Substitutions in a nanobody against a cupin type-2 domain-containing protein

Target, a cupin type-2 domain-containing protein: MSTEIGGKELKVIHGTQDPSTTTQTRGMTRKPGIDSNTVGASKIWLGHVTCDPNTLGPPHHHGEAETAAYVLKGQIRVYFGEDFKEFVDAGPGDFIFVPAHMPHIEGNVTGEPAEAVLSRGPDNIVINLDE

Starting nanobody, numbered sequentially along the chain: QVQLVESGGGLVQPGGSLRLSCAASGFTFSTVLMNWVRQPPGKGLEWVSAIDLIGDATYYADSVEGRFTIIRDNDKKMVYLQMTSLKTEDTAVYYCARVRGYEIIPPDEDRNPEGQGTQVTVSS

The predicted pose of the binder on its target:
Amino acid sequence: MSTEIGGKELKVIHGTQDPSTTTQTRGMTRKPGIDSNTVGASKIWLGHVTCDPNTLGPPHHHGEAETAAYVLKGQIRVYFGEDFKEFVDAGPGDFIFVPAHMPHIEGNVTGEPAEAVLSRGPDNIVINLDE
Amino acid sequence: QVQLVESGGGLVQPGGSLRLSCAASGFTFSTVLMNWVRQPPGKGLEWVSAIDLIGDATYYADSVEGRFTIIRDNDKKMVYLQMTSLKTEDTAVYYCARVRGYEIIPPDEDRNPEGQGTQVTVSS
Repeated sequence: MSTEIGGKELKVIHGTQDPSTTTQTRGMTRKPGIDSNTVGASKIWLGHVTCDPNTLGPPHHHGEAETAAYVLKGQIRVYFGEDFKEFVDAGPGDFIFVPAHMPHIEGNVTGEPAEAVLSRGPDNIVINLDE
Repeated sequence: QVQLVESGGGLVQPGGSLRLSCAASGFTFSTVLMNWVRQPPGKGLEWVSAIDLIGDATYYADSVEGRFTIIRDNDKKMVYLQMTSLKTEDTAVYYCARVRGYEIIPPDEDRNPEGQGTQVTVSS
């Protein structure tokens, strides 16, 4: 049967049917779509993120993983650099790239909800830097 | 140890002004969301104002918007609250606070003061 390659199957993960949405930061909901648990992926992670108004996550980085985001709705702010003094803002249609190992803080400093598609390779690695 | 030391309160007449200060130590100040909360006599804590990590975005409760200004100085590890056009309903003990969660405007359970506060009394 040629429906598998290396023990992995072509699959659709339906975004409206998965009750296992994982919230890793209060006010930010990260829903995995493509990862090792859903499809056995070993080189990519892809998910959907919602971010409540007036919400910033903790300082962190992603180890060896690179991060890409595509903003669907609202505004996402990412603080970075020495003492997190720098920031960028991204709105609908914008792409965000965060290099491996780069410390940053992201969130939504506006009064409107934000949404994005989020991808990491090779996996969804989060290493928090506070405390 | 974490310390937040509020100062600058006092007795003022309605329409007066005060500037509150908060000196922070014992944690990495530049990565922590800061806010002001207050406790009016006989009431619970009310959120007053919040500020992002660098002072670019500021937030105010409706009751104080246009009259109060929050400022932070990360080099000096200070938060300030400039209050103008004070009203008798602004009478309260004022606390600066770290946001222990990730909401810039903290929910009720995250509004726990860590310092002694500073009393503001607005009275004729």

All structures and binding effects here are computed, not measured.

1. Q: Binder Y59 touches target N54 and hydrogen-bonds to the V109 backbone, while binder Y102 meets target T25, G57 and P58 and pairs backbones with L56. How does Y59V/Y102M change binding? A: It sharply erodes predicted binding, so the starting design remains the parent sequence. No reliable complex emerges, and the two effects cannot be separated.

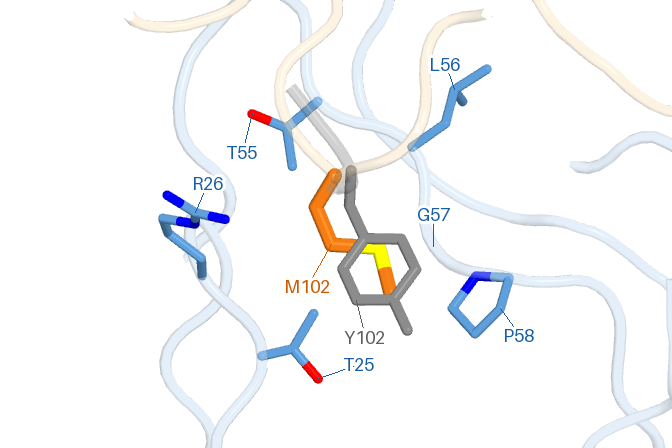
Y102M, old side chain gray and new orange, with target T25, L56, G57 and P58 in blue. In every panel, a dashed line is a polar contact in that particular model; only those that persist from model to model count as bonds in the text.

2. Q: Binder D56 forms a salt bridge with target R77 and rests against F87. Would I regret ordering D56P? A: Probably; predicted binding is far worse, and the parent sequence stays. The binder has no dependable placement. Proline removes the charge and may also distort the loop.

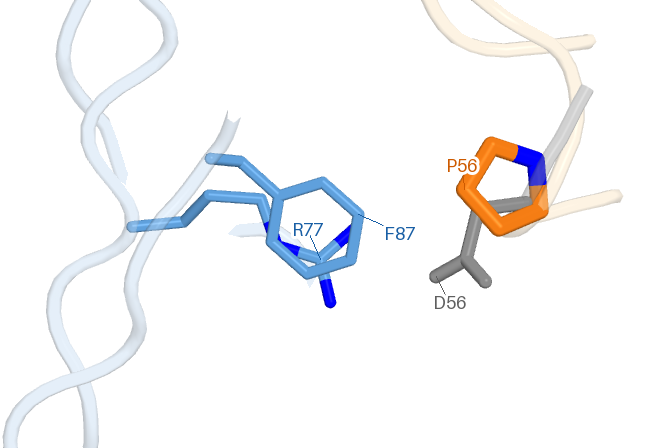
D56P beside target R77 and F87.

3. Q: Binder E103 forms a salt bridge with target R26. What does E103Y do to affinity? A: It raises predicted affinity and is carried forward. Tyrosine lies against target G27, D52 and T55 and hydrogen-bonds to that aspartate, a broader fit that apparently outweighs the lost charge pair.

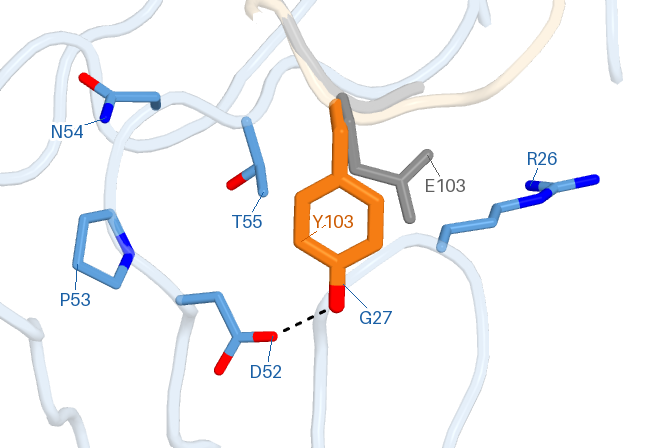
E103Y among target R26, G27, D52 and T55.

4. Q: Binder Y59 contacts target N54 and the V109 backbone. Should I expect Y59L to leave binding intact or change it? A: Expect a large change for the worse; the parent sequence stands. No trustworthy pose results, as in round 1. Neither leucine nor valine supplies the ring or hydrogen-bonding hydroxyl, which may explain both results.

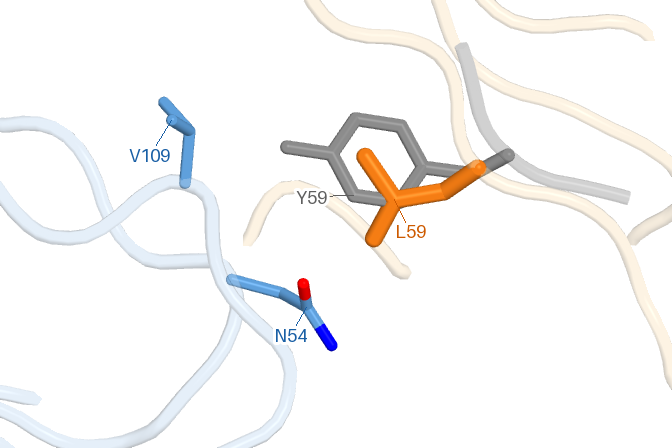
Y59L beside target N54 and V109.

5. Q: Binder Y102 now touches target R26 and P58 and pairs backbones with L56. Does Y102W make a weaker binder? A: Yes, it is predicted weaker and is dropped. Tryptophan keeps those contacts and adds target T25 and G57, but binder Y103 loses target T55. The larger ring may disturb its neighbor.

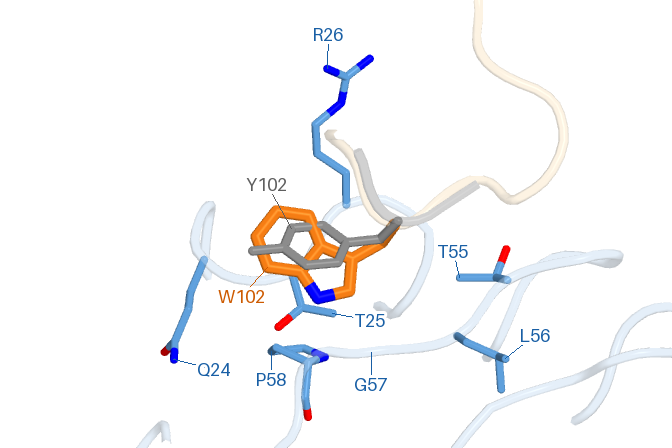
Y102W with target T25, R26, T55, G57 and P58.

6. Q: Binder A57 grazes target R77 and V109, and binder Y102 meets target R26, P58 and the L56 backbone. How does A57V/Y102E change binding? A: It boosts predicted binding, giving a new parent sequence. Valine settles against target V109, while glutamate keeps the backbone bond to L56. The ring seems dispensable, though neither substitution can take sole credit.

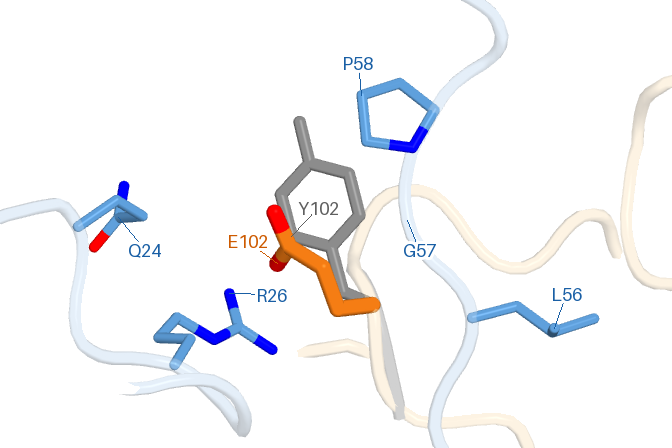
Y102E near target R26, L56 and P58.

7. Q: Binder L53 touches target Y79 and I105, binder Y103 engages target R26, G27, D52 and T55, and binder P107 has no lasting contact. Would I regret ordering L53K/Y103F/P107A? A: Probably; modelled binding is much worse, and none is kept. No reliable complex forms. A charge on a hydrophobic patch and the missing tyrosine hydroxyl are both plausible causes.

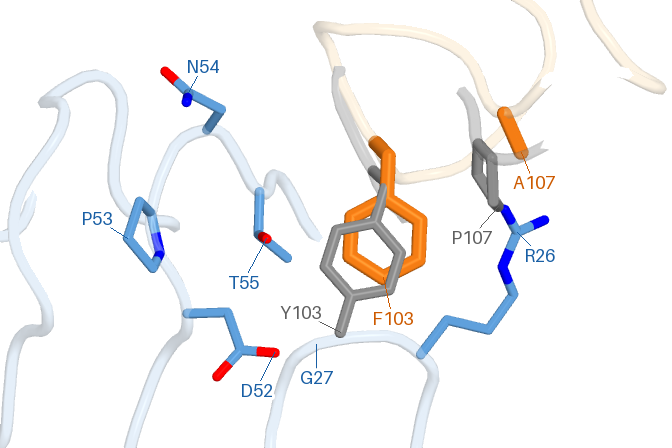
Y103F and P107A with target R26, G27, D52 and T55.

8. Q: Binder D56 meets target R77 and F87, binder E102 bonds to the target L56 backbone, and binder Y103 hydrogen-bonds to target G27 and D52. What does D56E/E102N/Y103V do to affinity? A: It greatly lowers predicted affinity, so the parent sequence stays. Binder E56 and N102 preserve the old contacts, and some new ones appear, but V103 reaches only target R26. Losing the tyrosine is the likeliest cause, though it is not isolated.

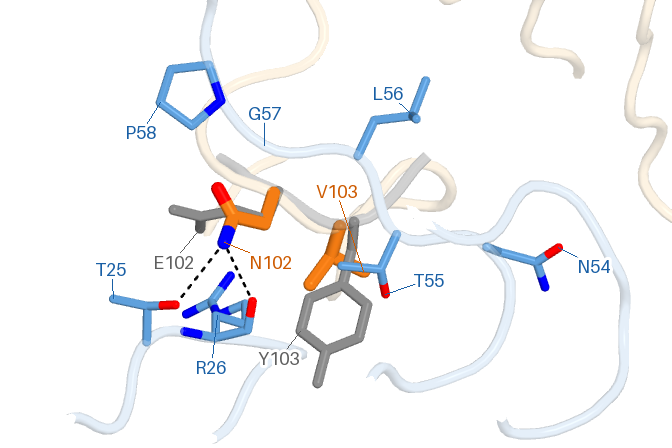
E102N and Y103V near target R26, T55 and L56.

9. Q: Binder L53 rests on target Y79 and I105, binder G101 brushes target R26, and binder Y103 spans target R26, G27, D52 and T55. Should L53M/G101F/Y103T leave binding intact or change it? A: Predicted binding changes for the worse, and the variant is set aside. Methionine and phenylalanine match their predecessors' contacts, but threonine only skims target R26 and N54. Gains elsewhere apparently cannot replace the tyrosine.

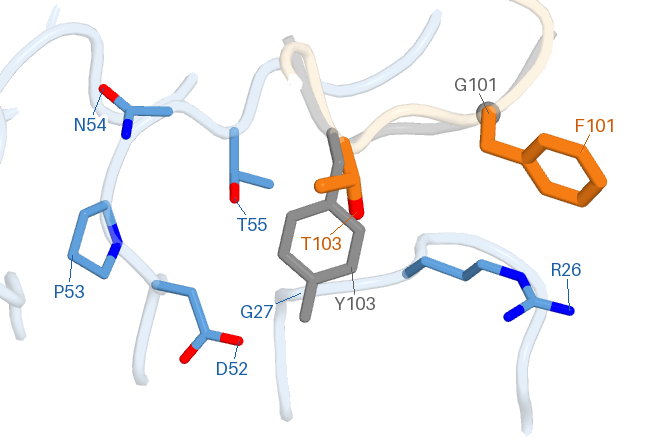
Y103T and G101F with target R26, G27, D52 and N54.

10. Q: Binder T31 touches target F84, and binder E102 pairs backbones with target L56. Does T31L/E102V weaken the binder? A: No, it is predicted about equivalent, and the parent sequence stays. Both contacts persist and valine adds packing against target T25 and L56, while binder D110 loses its salt bridge to target R26. These changes may offset each other.

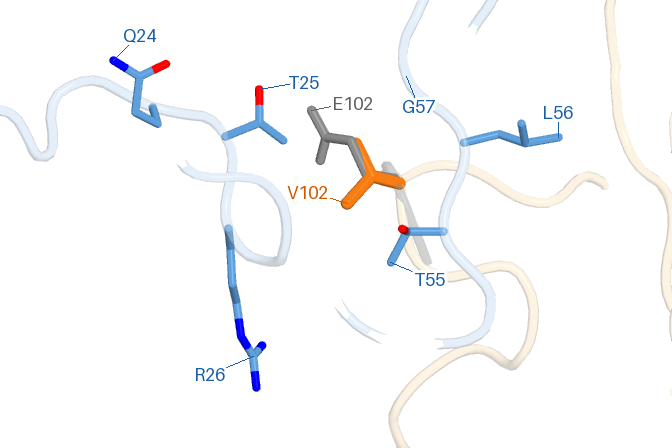
E102V beside target T25, R26 and L56.

11. Q: Binder I54 sits against target Y79, K85 and F87, and binder D110 pairs with target R26. How does I54V/D110E change binding? A: It boosts predicted binding, and both substitutions are kept. Valine retains the same partners, while glutamate has no stable one here. Binder S30 gains target D83, and binder I104 loses target L56. These contacts do not clearly explain the improvement.

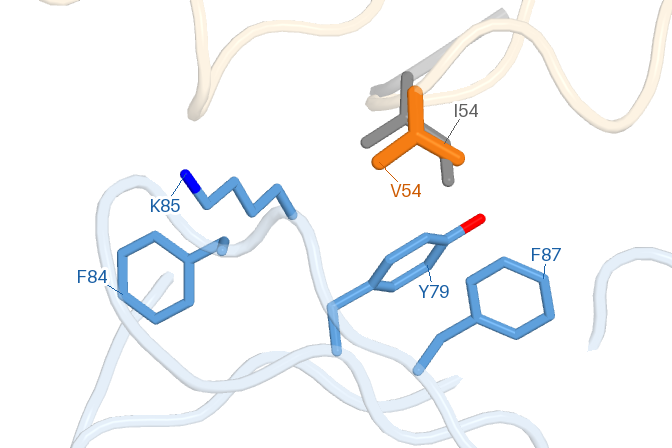
I54V among target Y79, K85 and F87.

12. Q: Binder V57 leans on target V109, while binder D108 has no regular partner. Would I regret ordering V57A/D108E? A: Not really; predicted binding is about unchanged, and the parent sequence stands. Alanine still reaches target V109 and glutamate remains unengaged, suggesting that either small side chain suffices at binder position 57.

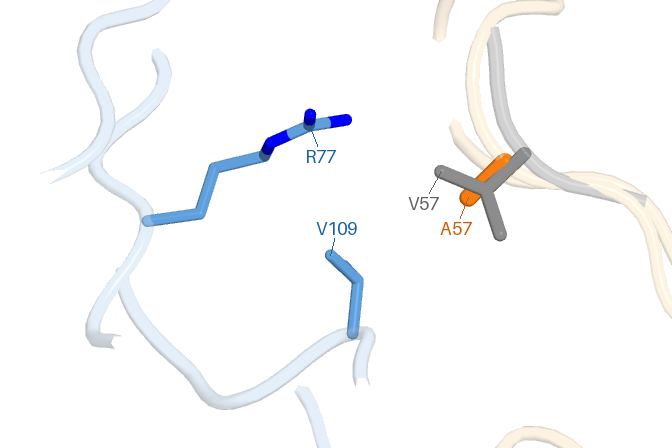
V57A near target R77 and V109.

13. Q: Binder D52 forms a salt bridge with target R77 and a hydrogen bond with Y79, and binder V57 touches target V109. What does D52E/V57A do to affinity? A: Nothing meaningful; predicted affinity holds steady, as does the parent sequence. Glutamate keeps both polar bonds and reaches target V109, which alanine now only grazes. Charge seems to matter more than length here.

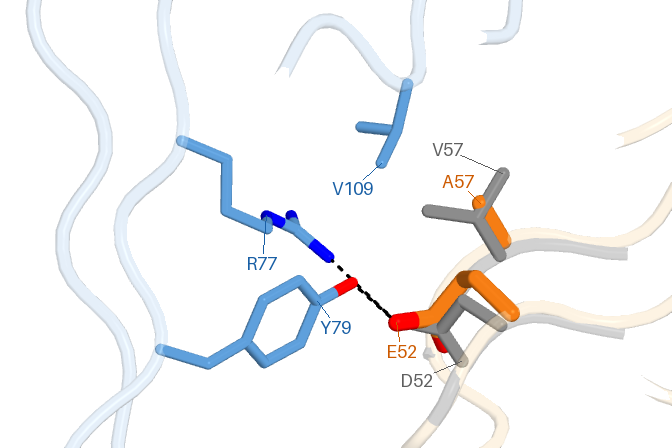
D52E and V57A with target R77, Y79 and V109.

14. Q: Binder T28 lacks a consistent contact, and binder S30 touches target D83. Should I expect T28N/S30M to leave binding intact or change it? A: Expect it roughly intact; neither substitution is adopted. Asparagine brushes target D130 and methionine keeps D83, while packing shifts around binder L53 and I104. The two substituted positions appear tolerant.

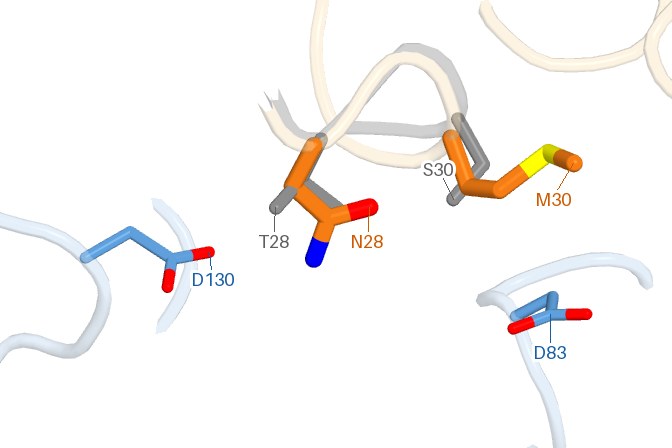
S30M and T28N beside target D83 and D130.

15. Q: Binder L53 nestles among target L56, Y79 and I105, while the binder's own I105 skims target N54. Does L53V/I105L make a weaker binder? A: Yes, far weaker in prediction, so the parent sequence stays. No credible placement is found. Valine may be too short for the hydrophobic patch, although the other substitution could contribute.

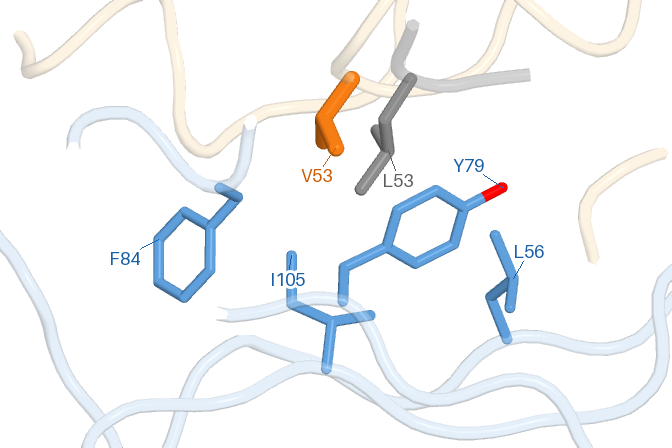
L53V among target L56, Y79, F84 and I105.

16. Q: Binder L33 touches target L56, while binder V32 and D108 have no lasting contacts. How does V32K/L33A/D108E change binding? A: It boosts predicted binding and becomes the parent sequence. Lysine forms a salt bridge with target D130, alanine nearly releases L56, and the new glutamate stays unengaged. Among other shifts, binder I104 regains target L56 and binder E109 pairs with target R26. The added salt bridges plausibly help, but no substitution is tested alone.

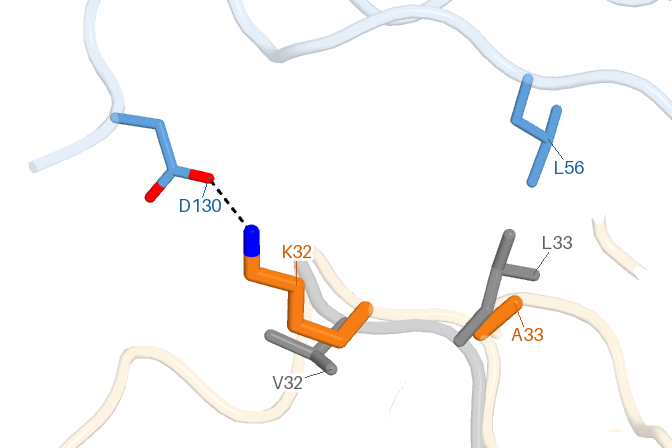
L33A and V32K with target L56 and D130.

17. Q: Binder T31 meets target P59, F84 and I105, binder V54 meets target Y79, K85 and F87, and binder I105 grazes target N54. Would I regret ordering T31S/V54Y/I105V? A: Probably; predicted binding falls steeply, and none is kept. The complex cannot be modelled reliably. Tyrosine may crowd a site that accepts valine or isoleucine, and serine gives up a potentially useful methyl group.

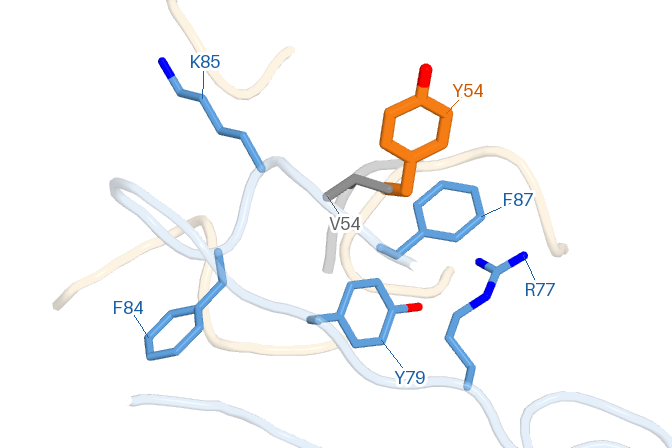
V54Y among target Y79, K85 and F87.

The best design in the series comes from round 16 and is predicted to bind far better than the start. It carries V32K/L33A/I54V/A57V/Y102E/E103Y/D108E/D110E.

Its sequence: QVQLVESGGGLVQPGGSLRLSCAASGFTFSTKAMNWVRQPPGKGLEWVSAIDLVGDVTYYADSVEGRFTIIRDNDKKMVYLQMTSLKTEDTAVYYCARVRGEYIIPPEEERNPEGQGTQVTVSS

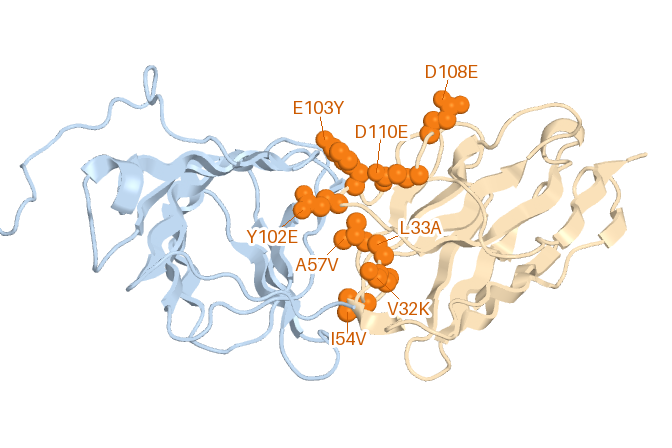
The whole final complex, target pale blue and binder pale orange, with side chains that differ from the start as orange spheres.

The predictions favor tyrosine at binder positions 59 and 103, each combining packing with hydrogen bonding: the first at target N54 and V109, the second around target R26, G27, D52 and T55. They also favor acids at binder 52 and 56 facing target R77, and leucine at 53 with a compact aliphatic residue at 54 covering the surface around target Y79. Binder T31 extends this packing toward target F84.

Binder positions 102 and 104 hold target L56 and N54 through backbone hydrogen bonds, which may be why 102 needs no ring. Complementary charges complete the best model, with binder K32 facing target D130 and binder E109 and E110 facing target R26, though their individual worth is untested.

The predictions argue against proline at binder 56, leucine at 59 and tryptophan at 102. Replacing binder L53 or Y103, or putting a bulky ring at 54, also looks unfavorable, although that evidence comes from combined substitutions.